# Side-chain replacements in a nanobody against a DUF1798 family protein

The target is a DUF1798 family protein from Bacillaceae.

Target sequence: MTEDEQKKLHLQTNKLKELNNEAYGYFKLYSEGEKAADFIETVKPFADQVKEELDEWKPLALEWIKWKKPPYLHPEQIDQMAENFEILSVTCFQKDTKRKKLTERYKSIEYTLSLILQP

Starting nanobody, numbered sequentially rather than by an antibody scheme: QVQLVESGGGLVQAGGSLRLSCAASGYISGILLVGWFRQAPGKEREGVAAMFSSSGRTLYADSVKGRFTISRDKGKNTVYLQMDSLKPEDTATYYCAAIKGDGDFDDYDHWGQGTQVTVSS

The two are predicted to dock like this:
């Protein structure tokens, strides 16, 4: 794995951490109010952004695992985190989302991303 | 301990402006975002605006986009909510909150006592 690829992976991983925090922010804004987020102007653009970033990041994250061979991180965890994140990117706007379940997805995503950023 | 104190509320005519301040005192660590929330009589509390501590990125409820602006001073000890083009529907008690991202969110969330905003027609 080249130095440029490693730098790109770290930039993409930090961008995903920012998006995870944005999802939590949306949850705090919409979960306790009476007003729903606009699907076309808010939900879809955010969910699309999360999916696009994950699709670009995932190949490099999987290549990093093959190259670095960390004992604490397996390819299946990357797939599971990406699925959890896509779910979070929509459910963070939904009024009926259980706070515990959303918090667990947020923490799981943060943890997985932090494992890639370890020195 | 973090203490949050809101100020700047009051009575204003529709179409007017107010600037709310949220001053933080004490040690602040592990804060993920600072946000403004509001509660109108007979309604549930709702989120208005948020700012992430590290990036400064802002989020707004759709109902206030283009009218309200959250900002922070350079010392990051004070967060503001500039409210323009106010409507009677904006009448509420406004609270600031500091939300923790370090494991147990409920144990570390901090809330102010609130400041009243009343918009008359």
């Amino acid at each position: 794995m080249t130095e440029d690829e490693q730098k790109k992976l770290h930039l993409q991983t930090n961008k995903l951490k920012e998006l995870n925090n944005e999802a939590y922010g949306y949850f705090k804004l919409y979960s306790e109010g009476e007003k729903a987020a606009d699907f076309i102007e808010t939900v879809k653009p955010f969910a699309d952004q999360v999916k696009e970033e994950l699709d670009e990041w995932k190949p490099l994250a999987l290549e990093w695992i093959k190259w670095k061979k960390p004992p604490y991180l397996h390819p299946e965890q990357i797939d599971q985190m990406a699925e959890n994140f896509e779910i979070l990117s929509v459910t963070c706007f939904q009024k009926d989302t259980k706070r515990k379940k959303l918090t667990e997805r947020y923490k799981s995503i943060e943890y997985t991303l932090s494992l890639i950023l370890q020195p | 301990q973090v203490q949050l104190v809101e100020s700047g509320g009051g009575l204003v005519q529709a179409g007017g402006s107010l600037r709310l301040s949220c001053a933080a005192s004490g040690y602040i660590s592990g804060i993920l975002l600072v946000g403004w929330f509001r509660q109108a009589p007979g309604k549930e509390r709702e989120g208005v605006a948020a700012m992430f501590s590290s990036s400064g990125r802002t989020l707004y409820a759709d109902s206030v986009k283009g009218r309200f602006t959250i900002s922070r001073d350079k010392g990051k000890n004070t967060v503001y909510l500039q409210m323009d083009s106010l409507k009677p529907e904006d009448t509420a008690t406004y609270y600031c909150a500091a939300i923790k991202g370090d494991g147990d969110f409920d144990d570390y969330d901090h809330w102010g006592q609130g400041t009243q905003v009343t918009v008359s027609s």

All structures and binding outcomes here are computed predictions, not measurements.

## 1. L59I+Y108W

With L59I+Y108W, binding is expected to increase relative to the starting design. In CDR2, isoleucine keeps leucine's contacts with target G25 and Y26 and exchanges target E22 for the nonpolar L29. In CDR3, Y108 has no stable partner, whereas W108 lies against target K28 and hydrogen-bonds to its backbone. Either replacement could account for the gain, and both enter the running best.

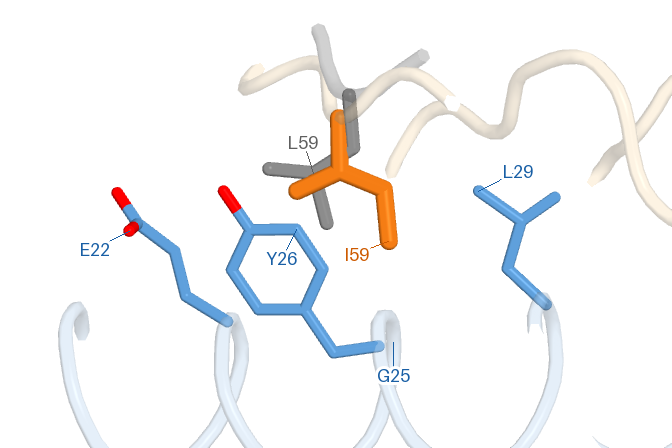
L59I beside target E22, G25, Y26 and L29, with the old side chain gray, the new one orange and target residues blue. In every panel, a dashed line is a polar contact in that particular model; some don't hold up in repeat predictions, and the text doesn't count them.

## 2. L32F+S55T

Per the model, binding after L32F+S55T moves sharply upward from the running best. In CDR1, L32 touches target Y24, while the broader phenylalanine ring covers both N21 and Y24. CDR2 position 55 makes no lasting contact as serine or threonine. Added packing by the ring is a plausible explanation, although the replacements are not tested separately. Both are carried forward.

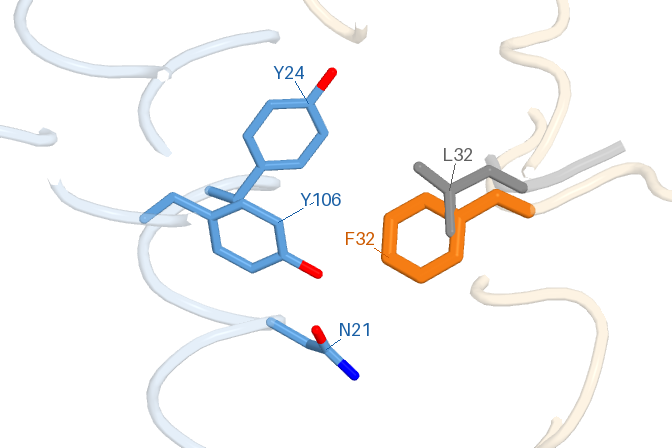
L32F with target N21, Y24 and Y106.

## 3. F32V+F52S

As a result of F32V+F52S, predicted affinity decreases greatly. In the running best, F32 rests on target N21 and Y24, and F52 of CDR2 on target N21 and E22. The variant cannot be placed reliably, so its contacts are unknown, but losing both rings probably removes much of the packing along this helix.

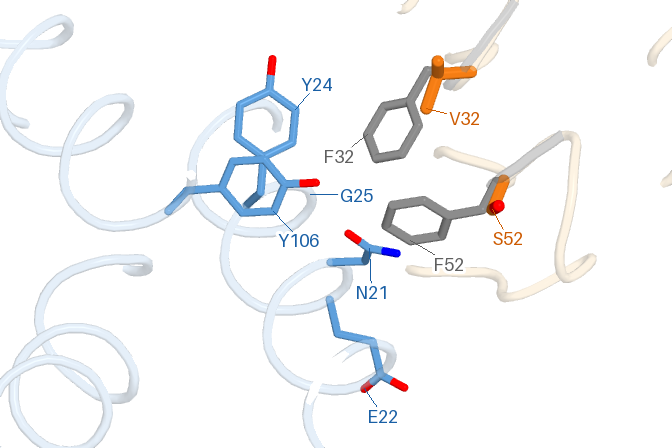
F32V+F52S laid onto the earlier design's pose, with target N21, E22, Y24 and G25.

## 4. R57Q+I59S

For R57Q+I59S, the predicted result is a loss of binding relative to the running best. R57 in CDR2 forms a salt bridge with target E22; neutral glutamine instead hydrogen-bonds to target N21 and the E18 backbone. S59 still meets target G25 and Y26 but no longer reaches L29. The new hydrogen bonds apparently do not repay the lost charge pair and nonpolar contact.

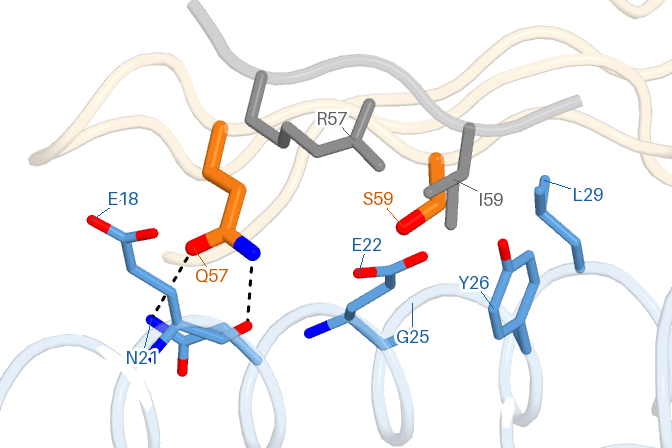
R57Q+I59S with target E18, N21, E22, G25, Y26 and L29.

## 5. D106S+D107G

With D106S+D107G, binding is expected to fall far below the running best. In CDR3, D106 hydrogen-bonds to target T103 and makes a backbone hydrogen bond with target K28, and serine keeps neither. Position 107 only grazes the target before and after. Removing two negative charges near a basic surface may add to the loss, as may the flexibility of glycine.

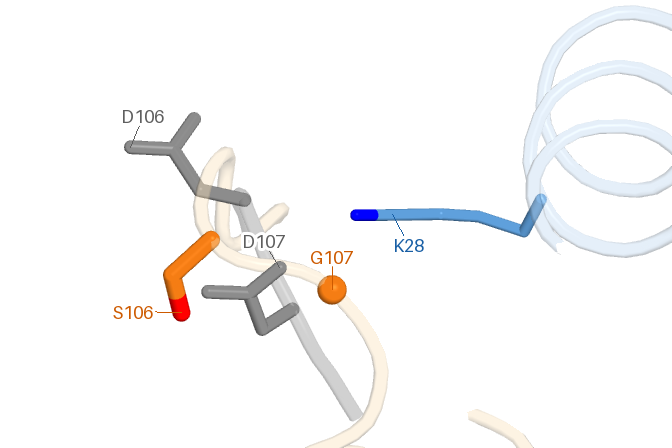
D106S+D107G near target K28, with the old binder laid onto the new pose.

## 6. F32V+F52V

Modelled binding after F32V+F52V moves steeply downward from the running best. V32 loses the ring's hold on target N21 and Y24, and V52 only brushes target N21, where F52 covers N21 and E22. Valine is nonpolar but short, which suggests that this pair of positions needs reach as well as hydrophobicity.

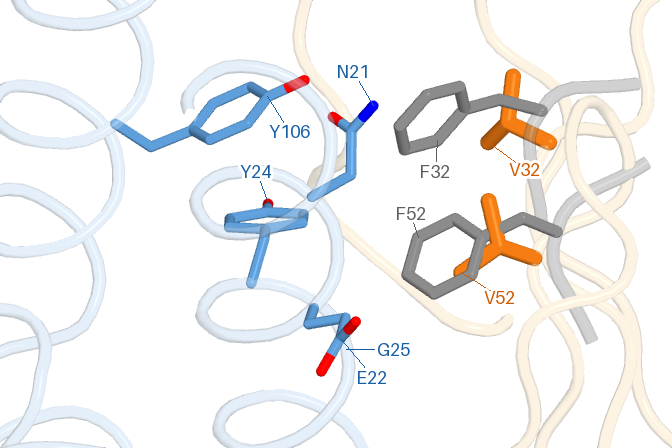
F32V+F52V with target N21, E22, Y24 and G25.

## 7. I59V+F105D

As a result of I59V+F105D, computed affinity drops substantially. V59 retains isoleucine's partners and adds target E22. In CDR3, F105 sits against target Y24, Y106 and K107, with backbone hydrogen bonds to target Y24 and T103, whereas aspartate contacts only target K100. The contacts point to the lost aromatic packing as the likelier cause, though the trial does not isolate it.

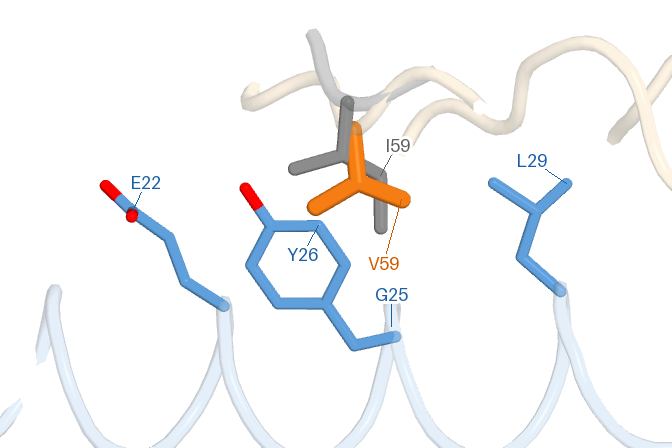
I59V with target E22, G25, Y26 and L29.

## 8. F52Y+D104E

For F52Y+D104E, the prediction is a large loss of binding against the running best. Y52 hydrogen-bonds to the backbone of target N21 and G25 but gives up packing against E22. In CDR3, D104 has a backbone hydrogen bond with target K107, while the longer glutamate only skims target T103 and K107. Both replacements are conservative, yet the added hydroxyl or length may disturb a close fit.

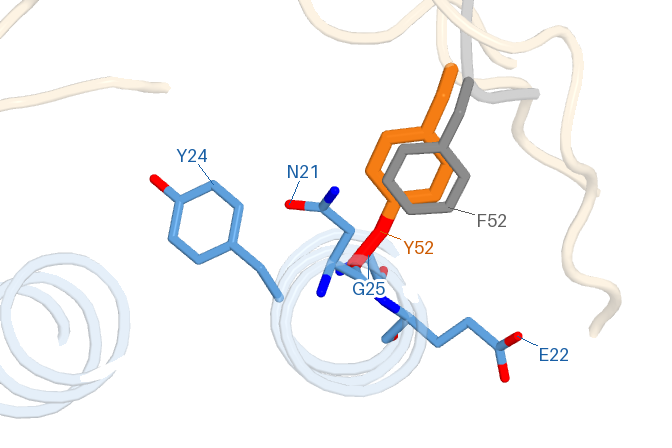
F52Y with target N21, E22, Y24 and G25.

## 9. I59L+G101L

Once I59L+G101L is introduced, binding is expected to increase over the running best. Position 59 returns to leucine, trading target L29 for E22 while keeping G25 and Y26. CDR3 position 101 has no persistent target contact in either form, and binder L33 gains one with target Y24. Leucine might restrain the loop more than glycine does, but the contacts do not clearly explain the gain. Both replacements are kept.

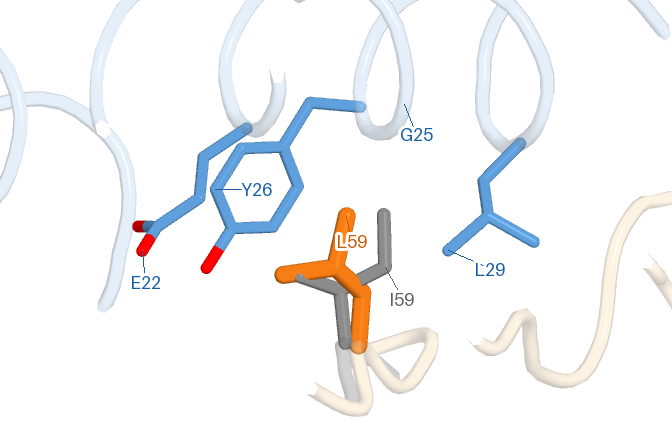
I59L with target E22, G25, Y26 and L29.

## 10. L33A+L59S

Per the model, binding after L33A+L59S moves far below the running best. L33 in CDR1 normally lies against target Y24 and K28, and L59 against target E22, G25 and Y26. No dependable binding arrangement emerges for the variant. Shortening both leucines probably strips away nonpolar surface that seats the binder on the helix.

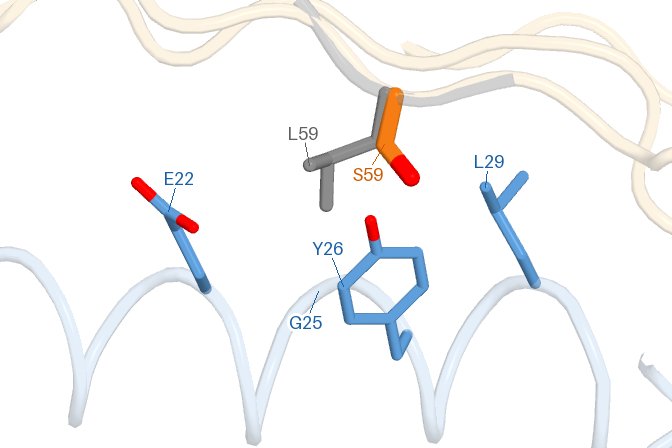
L59S laid onto the earlier design's pose, with target E22, G25, Y26 and L29.

## 11. F32Q+W108E

As a result of F32Q+W108E, predicted affinity decreases sharply. Q32 loses the contacts of F32 with target N21 and Y24. E108 loses tryptophan's contact with target K28 and forms no stable salt bridge despite its complementary charge. Binder L101 now meets target N21, Y24 and Y106, but this apparently cannot make up for the two aromatic side chains.

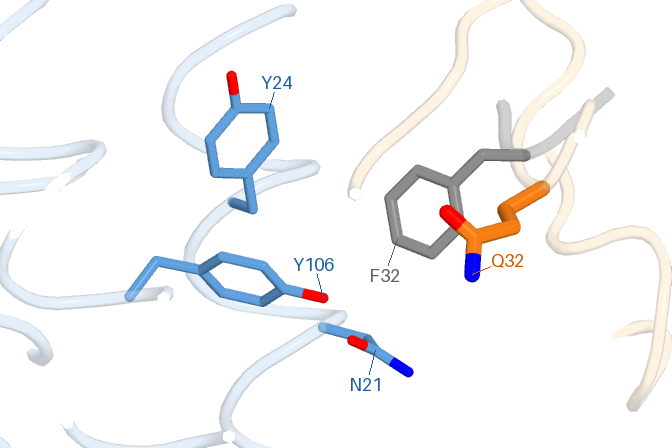
F32Q with target N21, Y24 and Y106.

## 12. F52L+L59G

For F52L+L59G, the computed result is a large loss of binding relative to the running best. Together, F52 and L59 cover target N21, E22, G25 and Y26. The variant's placement is too uncertain to assign new contacts. Removing the ring at 52 and the entire side chain at 59 plausibly leaves CDR2 too little surface against the helix.

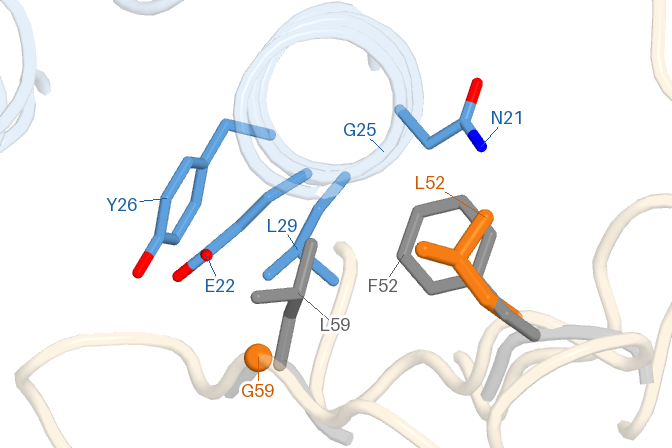
F52L+L59G with target N21, E22, G25, Y26 and L29.

## 13. L33W+D106E

With L33W+D106E, binding is expected to decrease greatly from the running best. W33 keeps target Y24 but contacts G25 in place of K28. D106 has hydrogen bonds with target K28 and T103 and a salt bridge with K100, whereas E106 makes only glancing contacts. The bulky indole may displace CDR3, although this trial alone cannot separate that from an effect of glutamate.

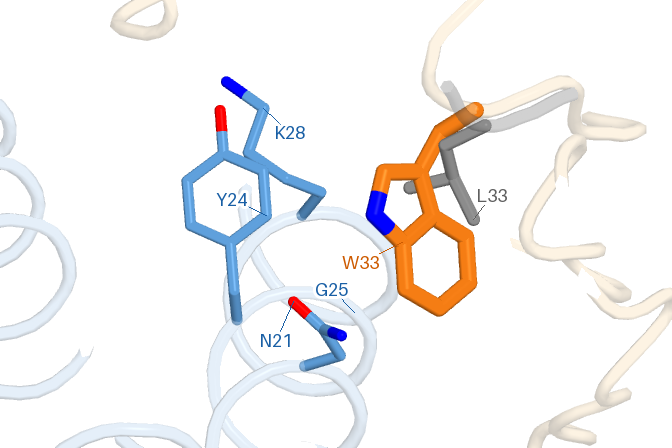
L33W with target N21, Y24, G25 and K28.

## 14. L59I+D104E

Modelled binding after L59I+D104E moves strongly downward from the running best. I59 again exchanges target E22 for L29. E104 loses the backbone hydrogen bond with target K107, and binder D106 loses its bond to target T103. Because isoleucine is tolerated in earlier running bests and D104E also accompanies the loss in trial 8, the longer acid at 104 is the more likely cause.

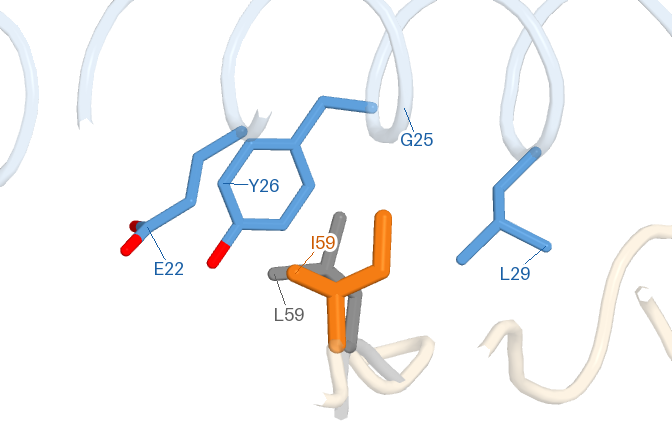
L59I with target E22, G25, Y26 and L29.

## 15. L59F+I99M

As a result of L59F+I99M, computed affinity falls steeply. In the running best, L59 fits against target E22, G25 and Y26, and I99 of CDR3 against target Y24 and K28. The variant yields no trustworthy complex, so contacts cannot explain the result. Both new residues remain hydrophobic, which suggests a problem of size or shape.

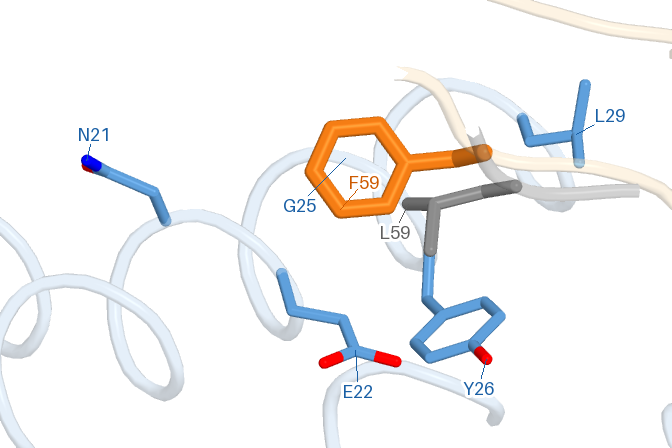
L59F with target N21, E22, G25, Y26 and L29.

## 16. D106E+D107E

For D106E+D107E, predicted binding is roughly at parity with the running best. E106 keeps the backbone hydrogen bond with target K28 and rests against target K100 and T103, though without aspartate's salt bridge and hydrogen bond to them. E107 preserves the salt bridge with target R99. Retained negative charge may explain the tolerance, which also makes L33W the stronger suspect in trial 13. The replacements are not adopted.

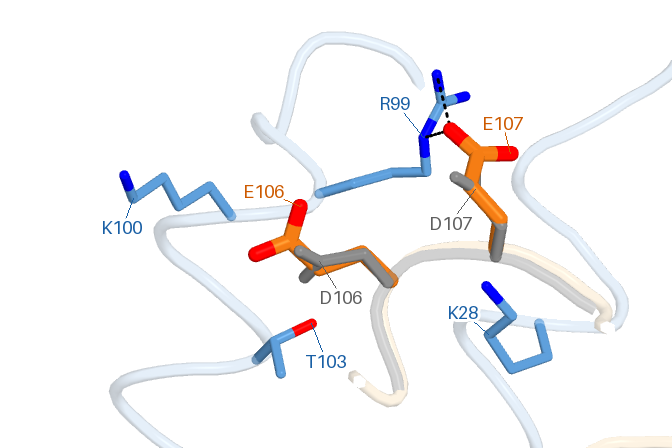
D106E+D107E with target K28, R99, K100 and T103.

## 17. F105Y+D106F

With F105Y+D106F, binding is expected to drop far below the running best. Y105 leaves the site formed by target Y24, Y106 and K107 and lies against K100 and T103. F106 reaches target Y24 and keeps the backbone bond with K28, but loses the polar links to K100 and T103. The loop appears to rearrange, giving up both its aromatic fit and a charge pair.

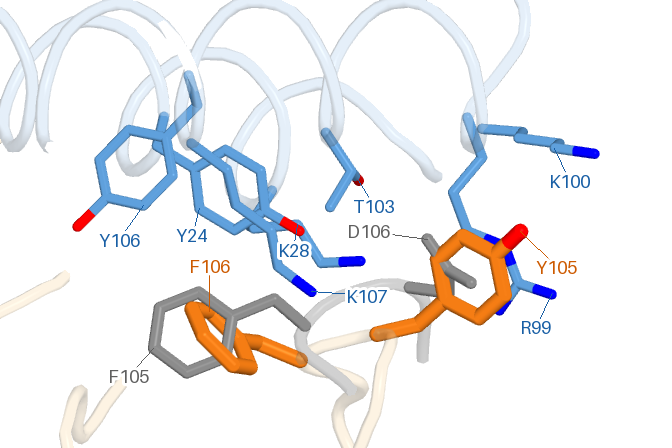
F105Y+D106F with target Y24, K28, K100, T103, Y106 and K107.

## 18. F52Y+R57Y

Per the model, binding after F52Y+R57Y moves sharply downward from the running best. Y52 again hydrogen-bonds to the backbone of target N21 and G25 while leaving E22. Y57 loses arginine's salt bridge with target E22 and finds no lasting partner. Disengaging both positions from this glutamate probably costs more than the new hydrogen bonds return.

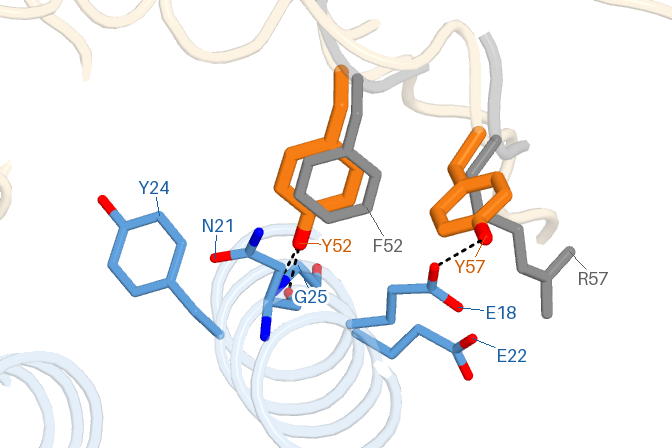
F52Y+R57Y with target E18, N21, E22, Y24 and G25.

## The final design

The overall best is the design from trial 9, predicted to bind far better than the starting nanobody. It carries L32F+S55T+G101L+Y108W, with position 59 back at its original leucine, and its interface is modelled with confidence.

Final sequence: QVQLVESGGGLVQAGGSLRLSCAASGYISGIFLVGWFRQAPGKEREGVAAMFSSTGRTLYADSVKGRFTISRDKGKNTVYLQMDSLKPEDTATYYCAAIKLDGDFDDWDHWGQGTQVTVSS

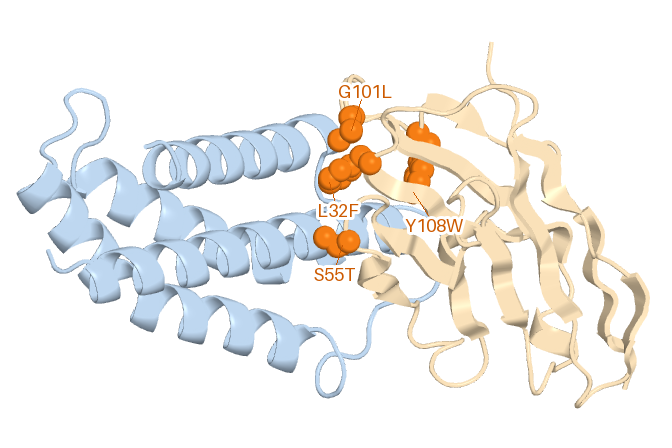
The final complex, with the target pale blue, the binder pale orange and side chains that differ from the start as orange spheres.

## What this target wants from a binder

Along the target helix from N21 to L29, the predictions favor closely fitted hydrophobic side chains: phenylalanine at binder positions 32, 52 and 105, leucine at 33, isoleucine at 99, leucine or isoleucine at 59, and tryptophan at 108. They also favor complementary charges, with binder R57 facing target E22 and acidic residues at 106 and 107 near target K100 and R99. Glutamate is tolerated at those two positions together, whereas 104 appears to need aspartate. Framework residues E44, R45, E46, G47 and D62 add polar contacts but remain untested.

Because replacements come in pairs, each single-position preference is an inference. The predictions generally disfavor shrinking the hydrophobic contact residues or making them polar, placing bulky rings at 33 or 59, using tyrosine at 52 or 105, lengthening D104, and removing the charges at 57, 106 and 107.